The starting design is an antibody Fv directed at a MafI family immunity protein from Gammaproteobacteria. All the structures and binding effects described here are computed, and none has been measured.

Target sequence: MSDSIDIKIANKKVSTLLNQCREVLCEDAIGEVVHYIEHSEPEIAFEGLLIELMQVDELPQNVDKISCIELGKHLNLDSESVLDDDFWAKFITFIQKPTGSS

Starting design: VH: QVQLVESGGGVVQPGGSLRLSCAASGFTFSESHMHWVRQVPGKGLEWVAIILPTGYWKYYADSVQGRFTISRDNSKKTLFLRMNSLRAEDTAVYYCAKQLYGEKVFEYWGQGTLVTVSS VL: DIQMTQSPSTLSASVGDRVTITCRASQGVEDKLAWYQQKPGKAPKLLIYKASTLQSGVPSRFSGSGSGTEFTLTITSLQPEDFATYYCQQYRKHITFGQGTKVEIK

Predicted structure:
């Protein structure tokens, strides 16, 4: 992420995704994602958010999976993780799960 | 001037525990990604763990997962590694390292502290 | 994991020599390659990252090149303080290091 306009767009997209996911996340996790958005670290915020979602094993129905994958690629997380070196493989497996188990 | 000073190394029996510390100065510790990297005698370097600036997110090499805990105290500018269930293969010099912004490379290293796991 | 193989293991050279060290990755790592210098009893020192970017304070006689799977560290005029062990590191996926190349006085 090398452009201030790209960072602002990415921050807004991660913030929107976070807002869609608040009901399934604990307050500490939400606070951490917000922290990294506010410090203009959207790649950390996104990877951390998805790691927390994978731990609770739940993705809200209103999340657009294609947009989520595109955001991850825009942040270069398909080639370079910030936290978990195996993030992308785990994320793709997670996001491609059927969401119909109510 | 950036300084990282490790301490807490020593000789311990297999199955034992040890806590390493790293005192940091000369940079904004609370904004830095911090790592432990070890160097096994007769072998190369091995990455051990990362902890992010707030201390909430952390990750470990498979070889130490479940046995080692990385932590930090930003008010004291100190990084920690608690090592439990130590094995002979954990014998190494342990380095505290500050990551370069934006690249998973280590721009500053401490002097290292030796951990010897021996019966 | 991506294995990093350095060659040669040991290199004998004289002051003023041009020295070339090679690092090969078992899979492509793009430009996510760093070089470190380590002197006995000291921590490694970062020389180069992103294959060819010189770290601040590193003399211009050090240079890095390569991409993908093969990388080279070059010292264009070896100085007395350059006798050390050199390590490559990839950071494309996980973090792994080469086993080192020792540059010794001839």
């Amino acid at each position: 992420m090398s452009d201030s306009i790209d960072i602002k767009i990415a921050n807004k997209k991660v913030s929107t995704l976070l807002n869609q996911c608040r009901e399934v996340l604990c307050e500490d996790a939400i606070g951490e994602v917000v922290h990294y958005i506010e410090h203009s670290e959207p790649e950390i915020a996104f990877e951390g958010l998805l790691i927390e979602l994978m731990q609770v094993d739940e993705l809200p129905q209103n999340v657009d999976k294609i947009s989520c994958i595109e955001l991850g690629k825009h942040l270069n997380l398909d080639s370079e993780s910030v936290l978990d070196d195996d993030f992308w493989a785990k994320f793709i497996t997670f996001i491609q799960k059927p969401t119909g188990s109510s | 001037q950036v300084q990282l000073v490790e301490s807490g190394g020593g000789v311990v029996q297999p199955g034992g525990s040890l806590r390493l510390s790293c005192a940091a100065s000369g940079f904004t510790f609370s904004e830095s990604h911090m790592h432990w990297v070890r160097q096994v005698p007769g072998k190369g370097l091995e990455w051990v763990a990362i902890i992010l600036p707030t201390g909430y997110w952390k990750y470990y090499a498979d070889s130490v997962q479940g046995r080692f805990t990385i932590s930090r105290d930003n008010s004291k500018k100190t990084l920690f590694l608690r090592m439990n269930s130590l094995r002979a293969e954990d014998t190494a010099v342990y380095y505290c390292a500050k990551q370069l912004y934006g690249e998973k490379v280590f721009e500053y290293w401490g002097q290292g502290t030796l951990v010897t796991v021996s019966s | 994991d991506i294995q990093m193989t350095q060659s040669p293991s040991t290199l004998s050279a004289s002051v003023g020599d041009r020295v070339t060290i090679t690092c090969r990755a078992s899979q492509g790592v793009e430009d996510k390659l760093a070089w470190y210098q380590q002197k006995p009893g000291k921590a490694p020192k970062l020389l180069i990252y992103k294959a060819s970017t010189l770290q601040s304070g590193v003399p211009s006689r050090f240079s890095g090149s390569g991409s993908g799977t093969e990388f080279t560290l070059t010292i264009t005029s070896l100085q007395p303080e350059d006798f050390a062990t050199y390590y490559c590191q990839q950071y494309r996926k996980h973090i792994t290091f080469g086993q080192g190349t020792k540059v010794e006085i001839k």

Binder residues carry the prefix H: or L: for the heavy or light chain, and residues without a prefix belong to the target. Numbering runs sequentially along each chain and follows no antibody scheme.

CDR-H2 lies against the target's helices, with H:Pro53 on Tyr36, H:Thr54 beside Glu32, His35 and Tyr36, and H:Trp57 reaching Ile44 and Gly48. H:Leu52 and H:Tyr59 rest on Leu83, part of an acidic loop running from Ser79 to Asp86 that CDR-H3 and the light chain also engage. Each trial is compared with the reference, the best design up to that point.

## Trial 1: heavy positions 101 and 104

Relative to the starting design, H:Y101R/H:K104V greatly weakens the predicted association with the target. Both positions lie in CDR-H3. H:Tyr101 donates a hydrogen bond to Glu41, while H:Lys104 hydrogen-bonds to the side chain and backbone of Ser81, packs against Val82 and forms a salt bridge with Asp85.

The variant has no reliable modelled placement. Valine can supply none of the lysine's polar interactions, which is a plausible cause, but the two swaps cannot be judged separately.

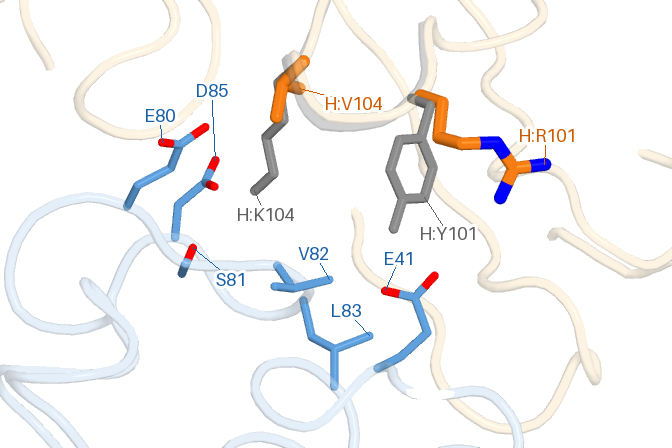
H:Y101R/H:K104V is laid onto the earlier pose near Glu41, Ser81, Val82 and Asp85, with old side chains gray, new ones orange and target residues blue. Each close-up shows one of several predicted models, with close polar atoms joined by dashes; some don't hold up in repeat predictions, and the text doesn't count them.

## Trial 2: heavy position 101

The likely effect of H:Y101K is that binding gets stronger. The tyrosine's hydrogen bond to Glu41 becomes a salt bridge, although L:Arg92 stops packing against Ser79. A flexible, positively charged side chain suits this acidic neighbor, and the pairing may explain the gain. The variant becomes the reference.

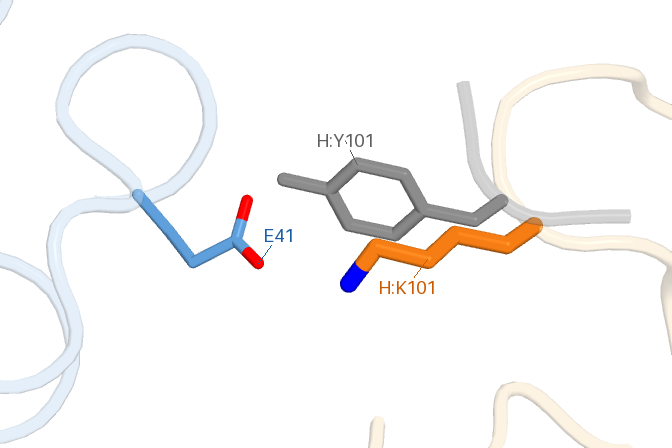
H:Y101K is shown with target Glu41.

## Trial 3: heavy position 54

For the H:T54W variant, binding is predicted to be far weaker than that of the reference. H:Thr54 hydrogen-bonds to Glu32 and Tyr36 and packs against both, as well as His35. With tryptophan, no convincing complex emerges. The likely problem is the loss of a small hydroxyl-bearing side chain fitted closely to the helix, perhaps compounded by the indole's bulk.

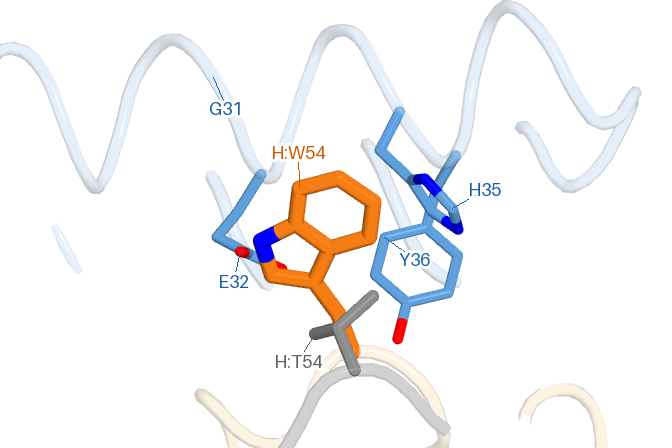
H:T54W is laid onto the earlier pose beside target Gly31, Glu32, His35 and Tyr36.

## Trial 4: heavy position 53

Against the reference, the H:P53L variant loses heavily on predicted affinity. H:Pro53 packs against Tyr36, whereas the leucine variant finds no dependable binding pose. Leucine is also nonpolar, but it is larger and lacks the ring that restrains the backbone. Proline may therefore help shape CDR-H2 and position the neighboring H:Thr54.

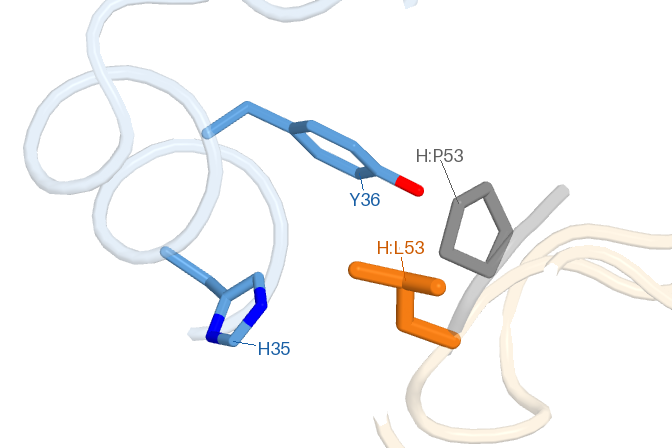
H:P53L is shown with target His35 and Tyr36.

## Trial 5: heavy positions 58 and 101

Relative to the reference, H:K58T/H:K101Y strengthens the computed association. Position 58, in CDR-H2, only grazes Leu83 with either side chain. The restored H:Tyr101 gives up the salt bridge and makes just marginal contact with Glu41.

These contacts do not explain the gain. However, the variant differs from the starting design only by H:K58T, which indirectly points to that swap as helpful and shows that the salt bridge is dispensable. This design becomes the reference.

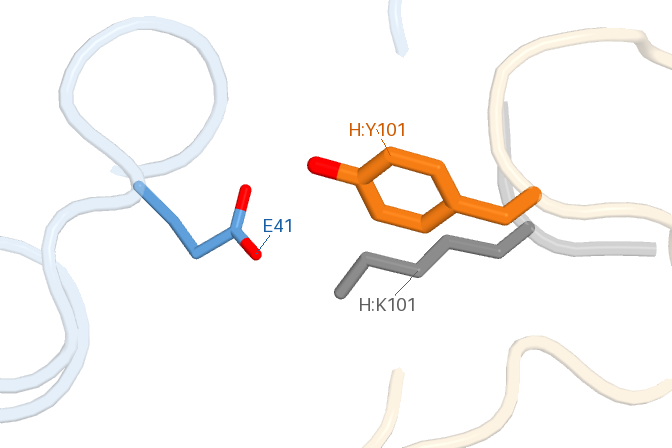
The H:K101Y swap is shown with target Glu41.

## Trial 6: heavy position 54

The expected effect of H:T54V is that binding gets much weaker. The threonine's hydrogen bonds to Glu32 and Tyr36 give way to a complex that cannot be modelled with confidence. Valine has nearly the same size and branching as threonine, with a methyl in place of the hydroxyl. Bulk alone therefore cannot explain this position's sensitivity, and the hydroxyl appears to be important.

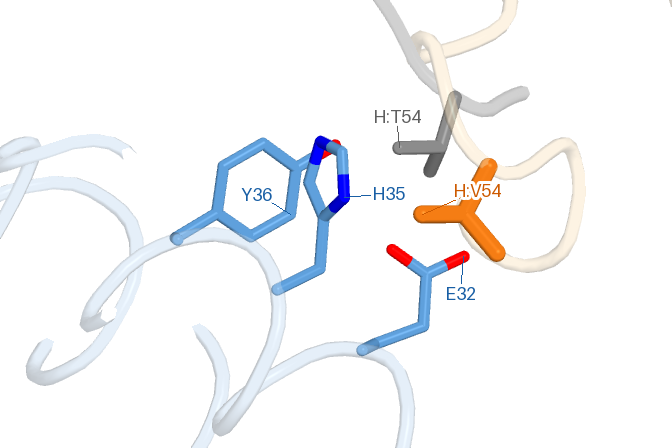
H:T54V is shown with target Glu32, His35 and Tyr36.

## Trial 7: heavy position 54 and light position 32

For the H:T54Y/L:K32F variant, modelled binding is far weaker than that of the reference. The swaps remove both the threonine nestled against the helix and the CDR-L1 lysine that packs and pairs with Glu80. No trustworthy pose results.

Tyrosine has a hydroxyl, but holds it much farther from the backbone than threonine does, and phenylalanine cannot form a salt bridge. The earlier trials cast suspicion on position 54, though this one cannot divide the blame.

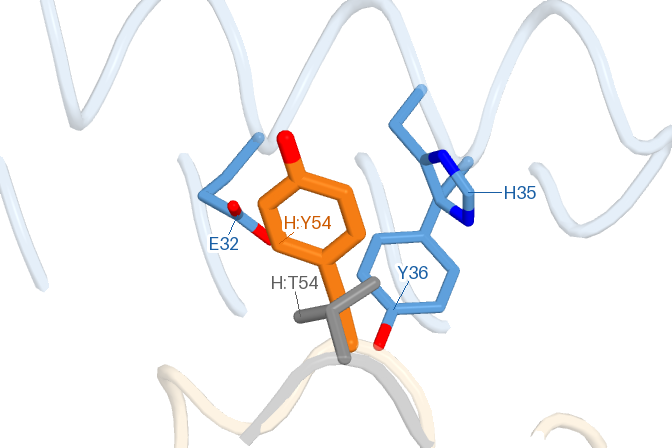
The H:T54Y swap is laid onto the earlier pose beside target Glu32, His35 and Tyr36.

## Trial 8: heavy position 52

Against the reference, the H:L52T variant roughly ties on predicted affinity. H:Leu52 packs against Val82 and Leu83, while the shorter threonine keeps only Leu83. Meanwhile, H:His33 gains packing with Ile44, and H:Ile50 with Leu83. These neighbors may make up for the lost nonpolar contact. The reference keeps its leucine.

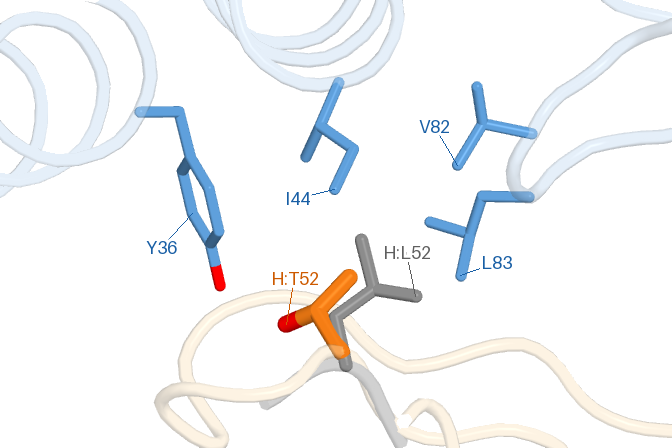
H:L52T is shown with target Tyr36, Ile44, Val82 and Leu83.

## Trial 9: heavy positions 59 and 104

Relative to the reference, H:Y59N/H:K104G sharply weakens the modelled association. H:Tyr59 packs against Leu83 and Asp84 and hydrogen-bonds to the latter, whereas asparagine offers only a hydrogen bond to the Leu83 backbone. Glycine at 104 makes no lasting contact, giving up the lysine's hold on Ser81, Val82 and Asp85.

Elsewhere, H:Thr54 loses its hydrogen bonds to Tyr36, H:Leu52 leaves Val82, and L:Glu30 comes near the similarly charged Glu80. Loosening the grip on the acidic loop seems to disturb the wider interface, although neither swap is tested alone.

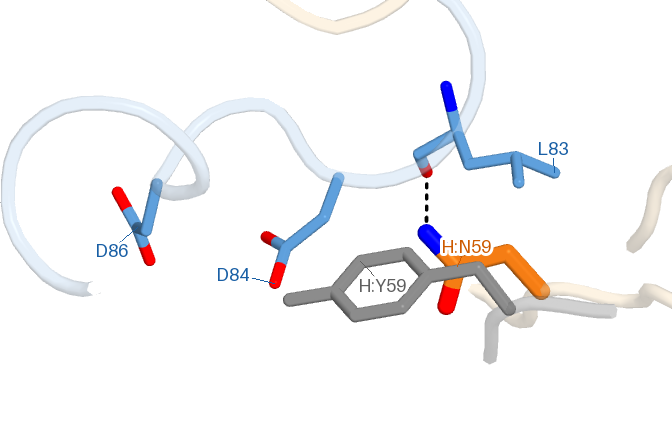
The H:Y59N swap is shown with target Leu83, Asp84 and Asp86.

## Trial 10: heavy position 59

The likely effect of H:Y59H is that binding gets stronger. Histidine preserves the packing against Leu83 and Asp84 but drops the tyrosine's hydrogen bond to Asp84, so that bond appears unnecessary. A smaller polar ring may sit more comfortably on this acidic loop, though no new contact accounts for the gain. The swap is carried into the reference.

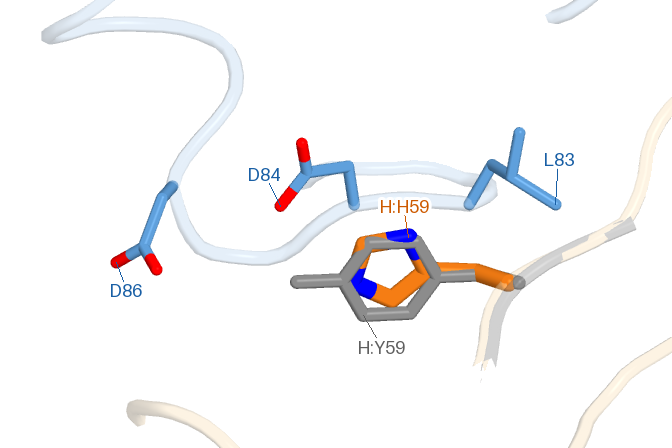
H:Y59H is shown with target Leu83, Asp84 and Asp86.

## Trial 11: light position 32

For the L:K32Y variant, predicted binding is on par with that of the reference. The lysine's salt bridge to Glu80 is replaced by a hydrogen bond and packing against the same residue. The exchange seems about even, suggesting that Glu80 can accept a neutral donor in place of a positive charge. The reference retains lysine.

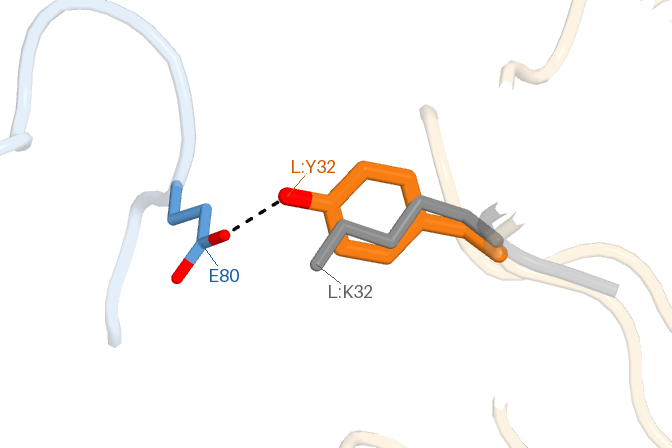
L:K32Y is shown with target Glu80.

## Trial 12: heavy position 57

Against the reference, the H:W57H variant loses by a wide margin on computed affinity. H:Trp57 packs against Glu32, Val33, Tyr36, Ile44, Gly48, Glu52 and Leu83, and hydrogen-bonds to Glu52. Histidine keeps that bond, but its packing shrinks to Gly48 and Leu83.

H:Tyr56 gains contact with Glu52 while losing its hydrogen bond to the Ala29 backbone, and H:Tyr101 gains a hydrogen bond to Glu41. The indole's value probably lies in filling a largely nonpolar pocket, which a smaller ring cannot do.

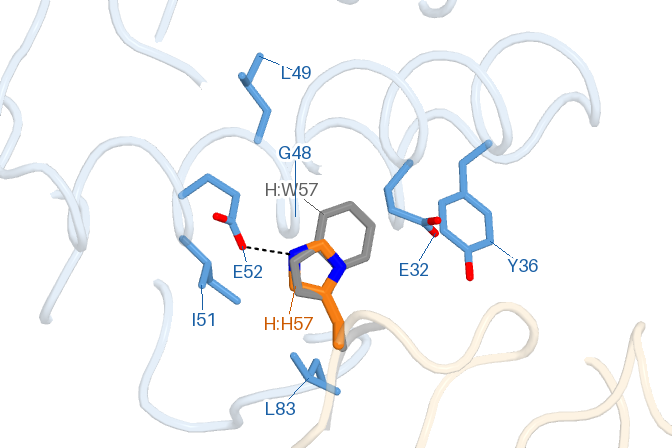
H:W57H is shown with target Glu32, Tyr36, Gly48, Glu52 and Leu83.

## Trial 13: heavy position 33

Relative to the reference, H:H33Y weakens the predicted association. H:His33, in CDR-H1, lightly brushes Ile44 and Val82, while the longer tyrosine reaches Glu41 with a hydrogen bond. At the same time, H:Leu52 loses its packing with Val82, and H:Lys104 trades its bond to the Ser81 side chain for one to the Val82 backbone. The new bond apparently fails to repay the disturbance along the loop.

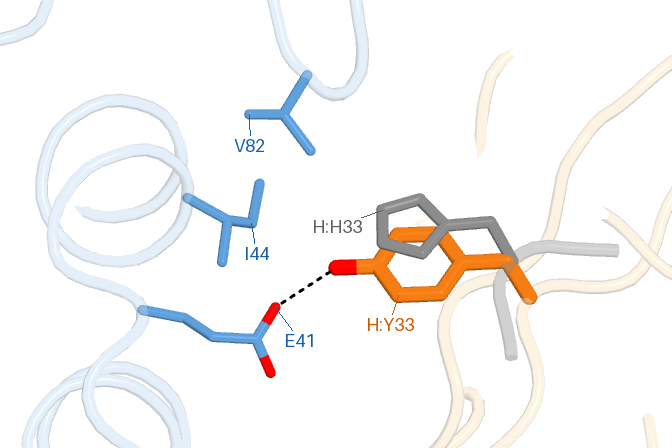
H:H33Y is shown with target Glu41, Ile44 and Val82.

## Trial 14: heavy position 58 and light position 92

The expected effect of H:T58D/L:R92M is that binding gets neither stronger nor weaker. Aspartate at 58, like threonine, scarcely meets Leu83. In CDR-L3, methionine loses the arginine's hydrogen bond to the Ser79 backbone and makes no stable contact, while L:Lys93 gains packing with Asp85. Both positions look peripheral, although opposing effects could be cancelling. Neither swap is kept.

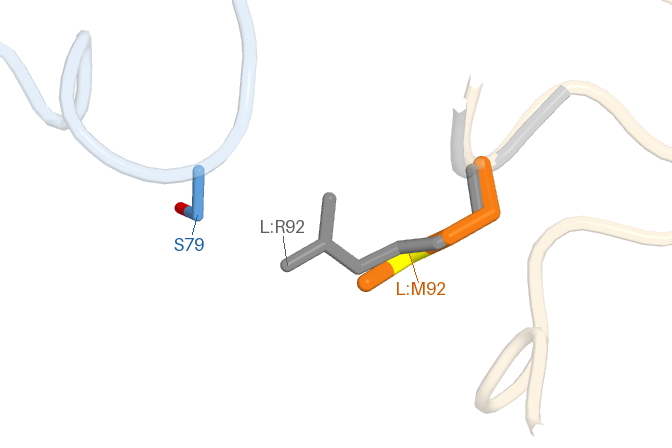
The L:R92M swap is shown with target Ser79.

## Trial 15: heavy position 101

For the H:Y101H variant, computed binding is about level with that of the reference. Tyrosine here makes only a glancing contact with Glu41, and histidine has no persistent partner on the target. There is probably little to lose, and the reference stands.

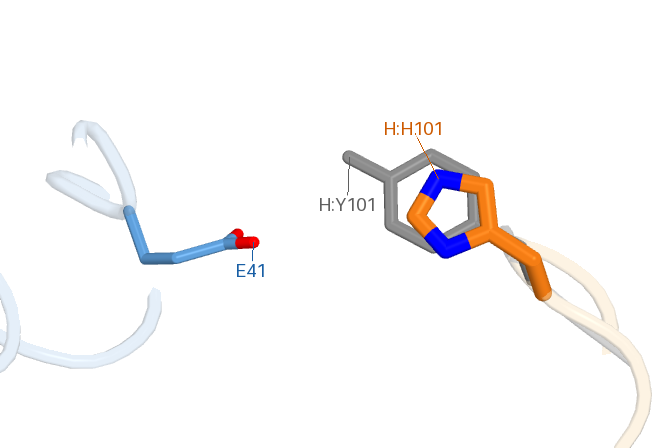
H:Y101H is shown with target Glu41.

## The resulting design

The best design is that of trial 10, which differs from the start by H:K58T/H:Y59H and is predicted to bind far better.

Final design: VH: QVQLVESGGGVVQPGGSLRLSCAASGFTFSESHMHWVRQVPGKGLEWVAIILPTGYWTHYADSVQGRFTISRDNSKKTLFLRMNSLRAEDTAVYYCAKQLYGEKVFEYWGQGTLVTVSS VL: DIQMTQSPSTLSASVGDRVTITCRASQGVEDKLAWYQQKPGKAPKLLIYKASTLQSGVPSRFSGSGSGTEFTLTITSLQPEDFATYYCQQYRKHITFGQGTKVEIK

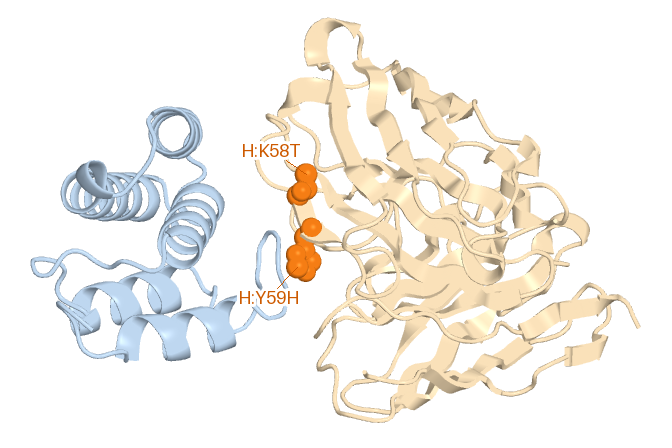
The whole final complex is shown with the target pale blue, the binder pale orange and the side chains that differ from the start as orange spheres.

## What the target wants

The predictions favor a closely fitted CDR-H2 on the helices. That means a large indole at H:57 to fill the pocket and bond to Glu52, threonine at H:54 for Glu32 and Tyr36, and proline at H:53. H:Tyr56 adds packing along Asp28, Ala29 and Glu32.

On the acidic loop, they favor histidine at H:59 against Leu83 and Asp84, and a donor, lysine or tyrosine, at L:32 for Glu80. Lysine at H:104 looks worth keeping for Ser81 and Asp85, although it is only ever replaced alongside another swap. L:Lys93 and L:His94 complete the contact at Asp85 and Asp86. Threonine is preferred to lysine at H:58 for unclear reasons, while H:52 and H:101 allow some variation.

The changes to avoid are shrinking H:Trp57, replacing H:Pro53, putting a bulky or purely nonpolar side chain at H:54, and enlarging H:His33 to tyrosine. In these models, an added hydrogen bond is worth little if it unsettles the fit around it.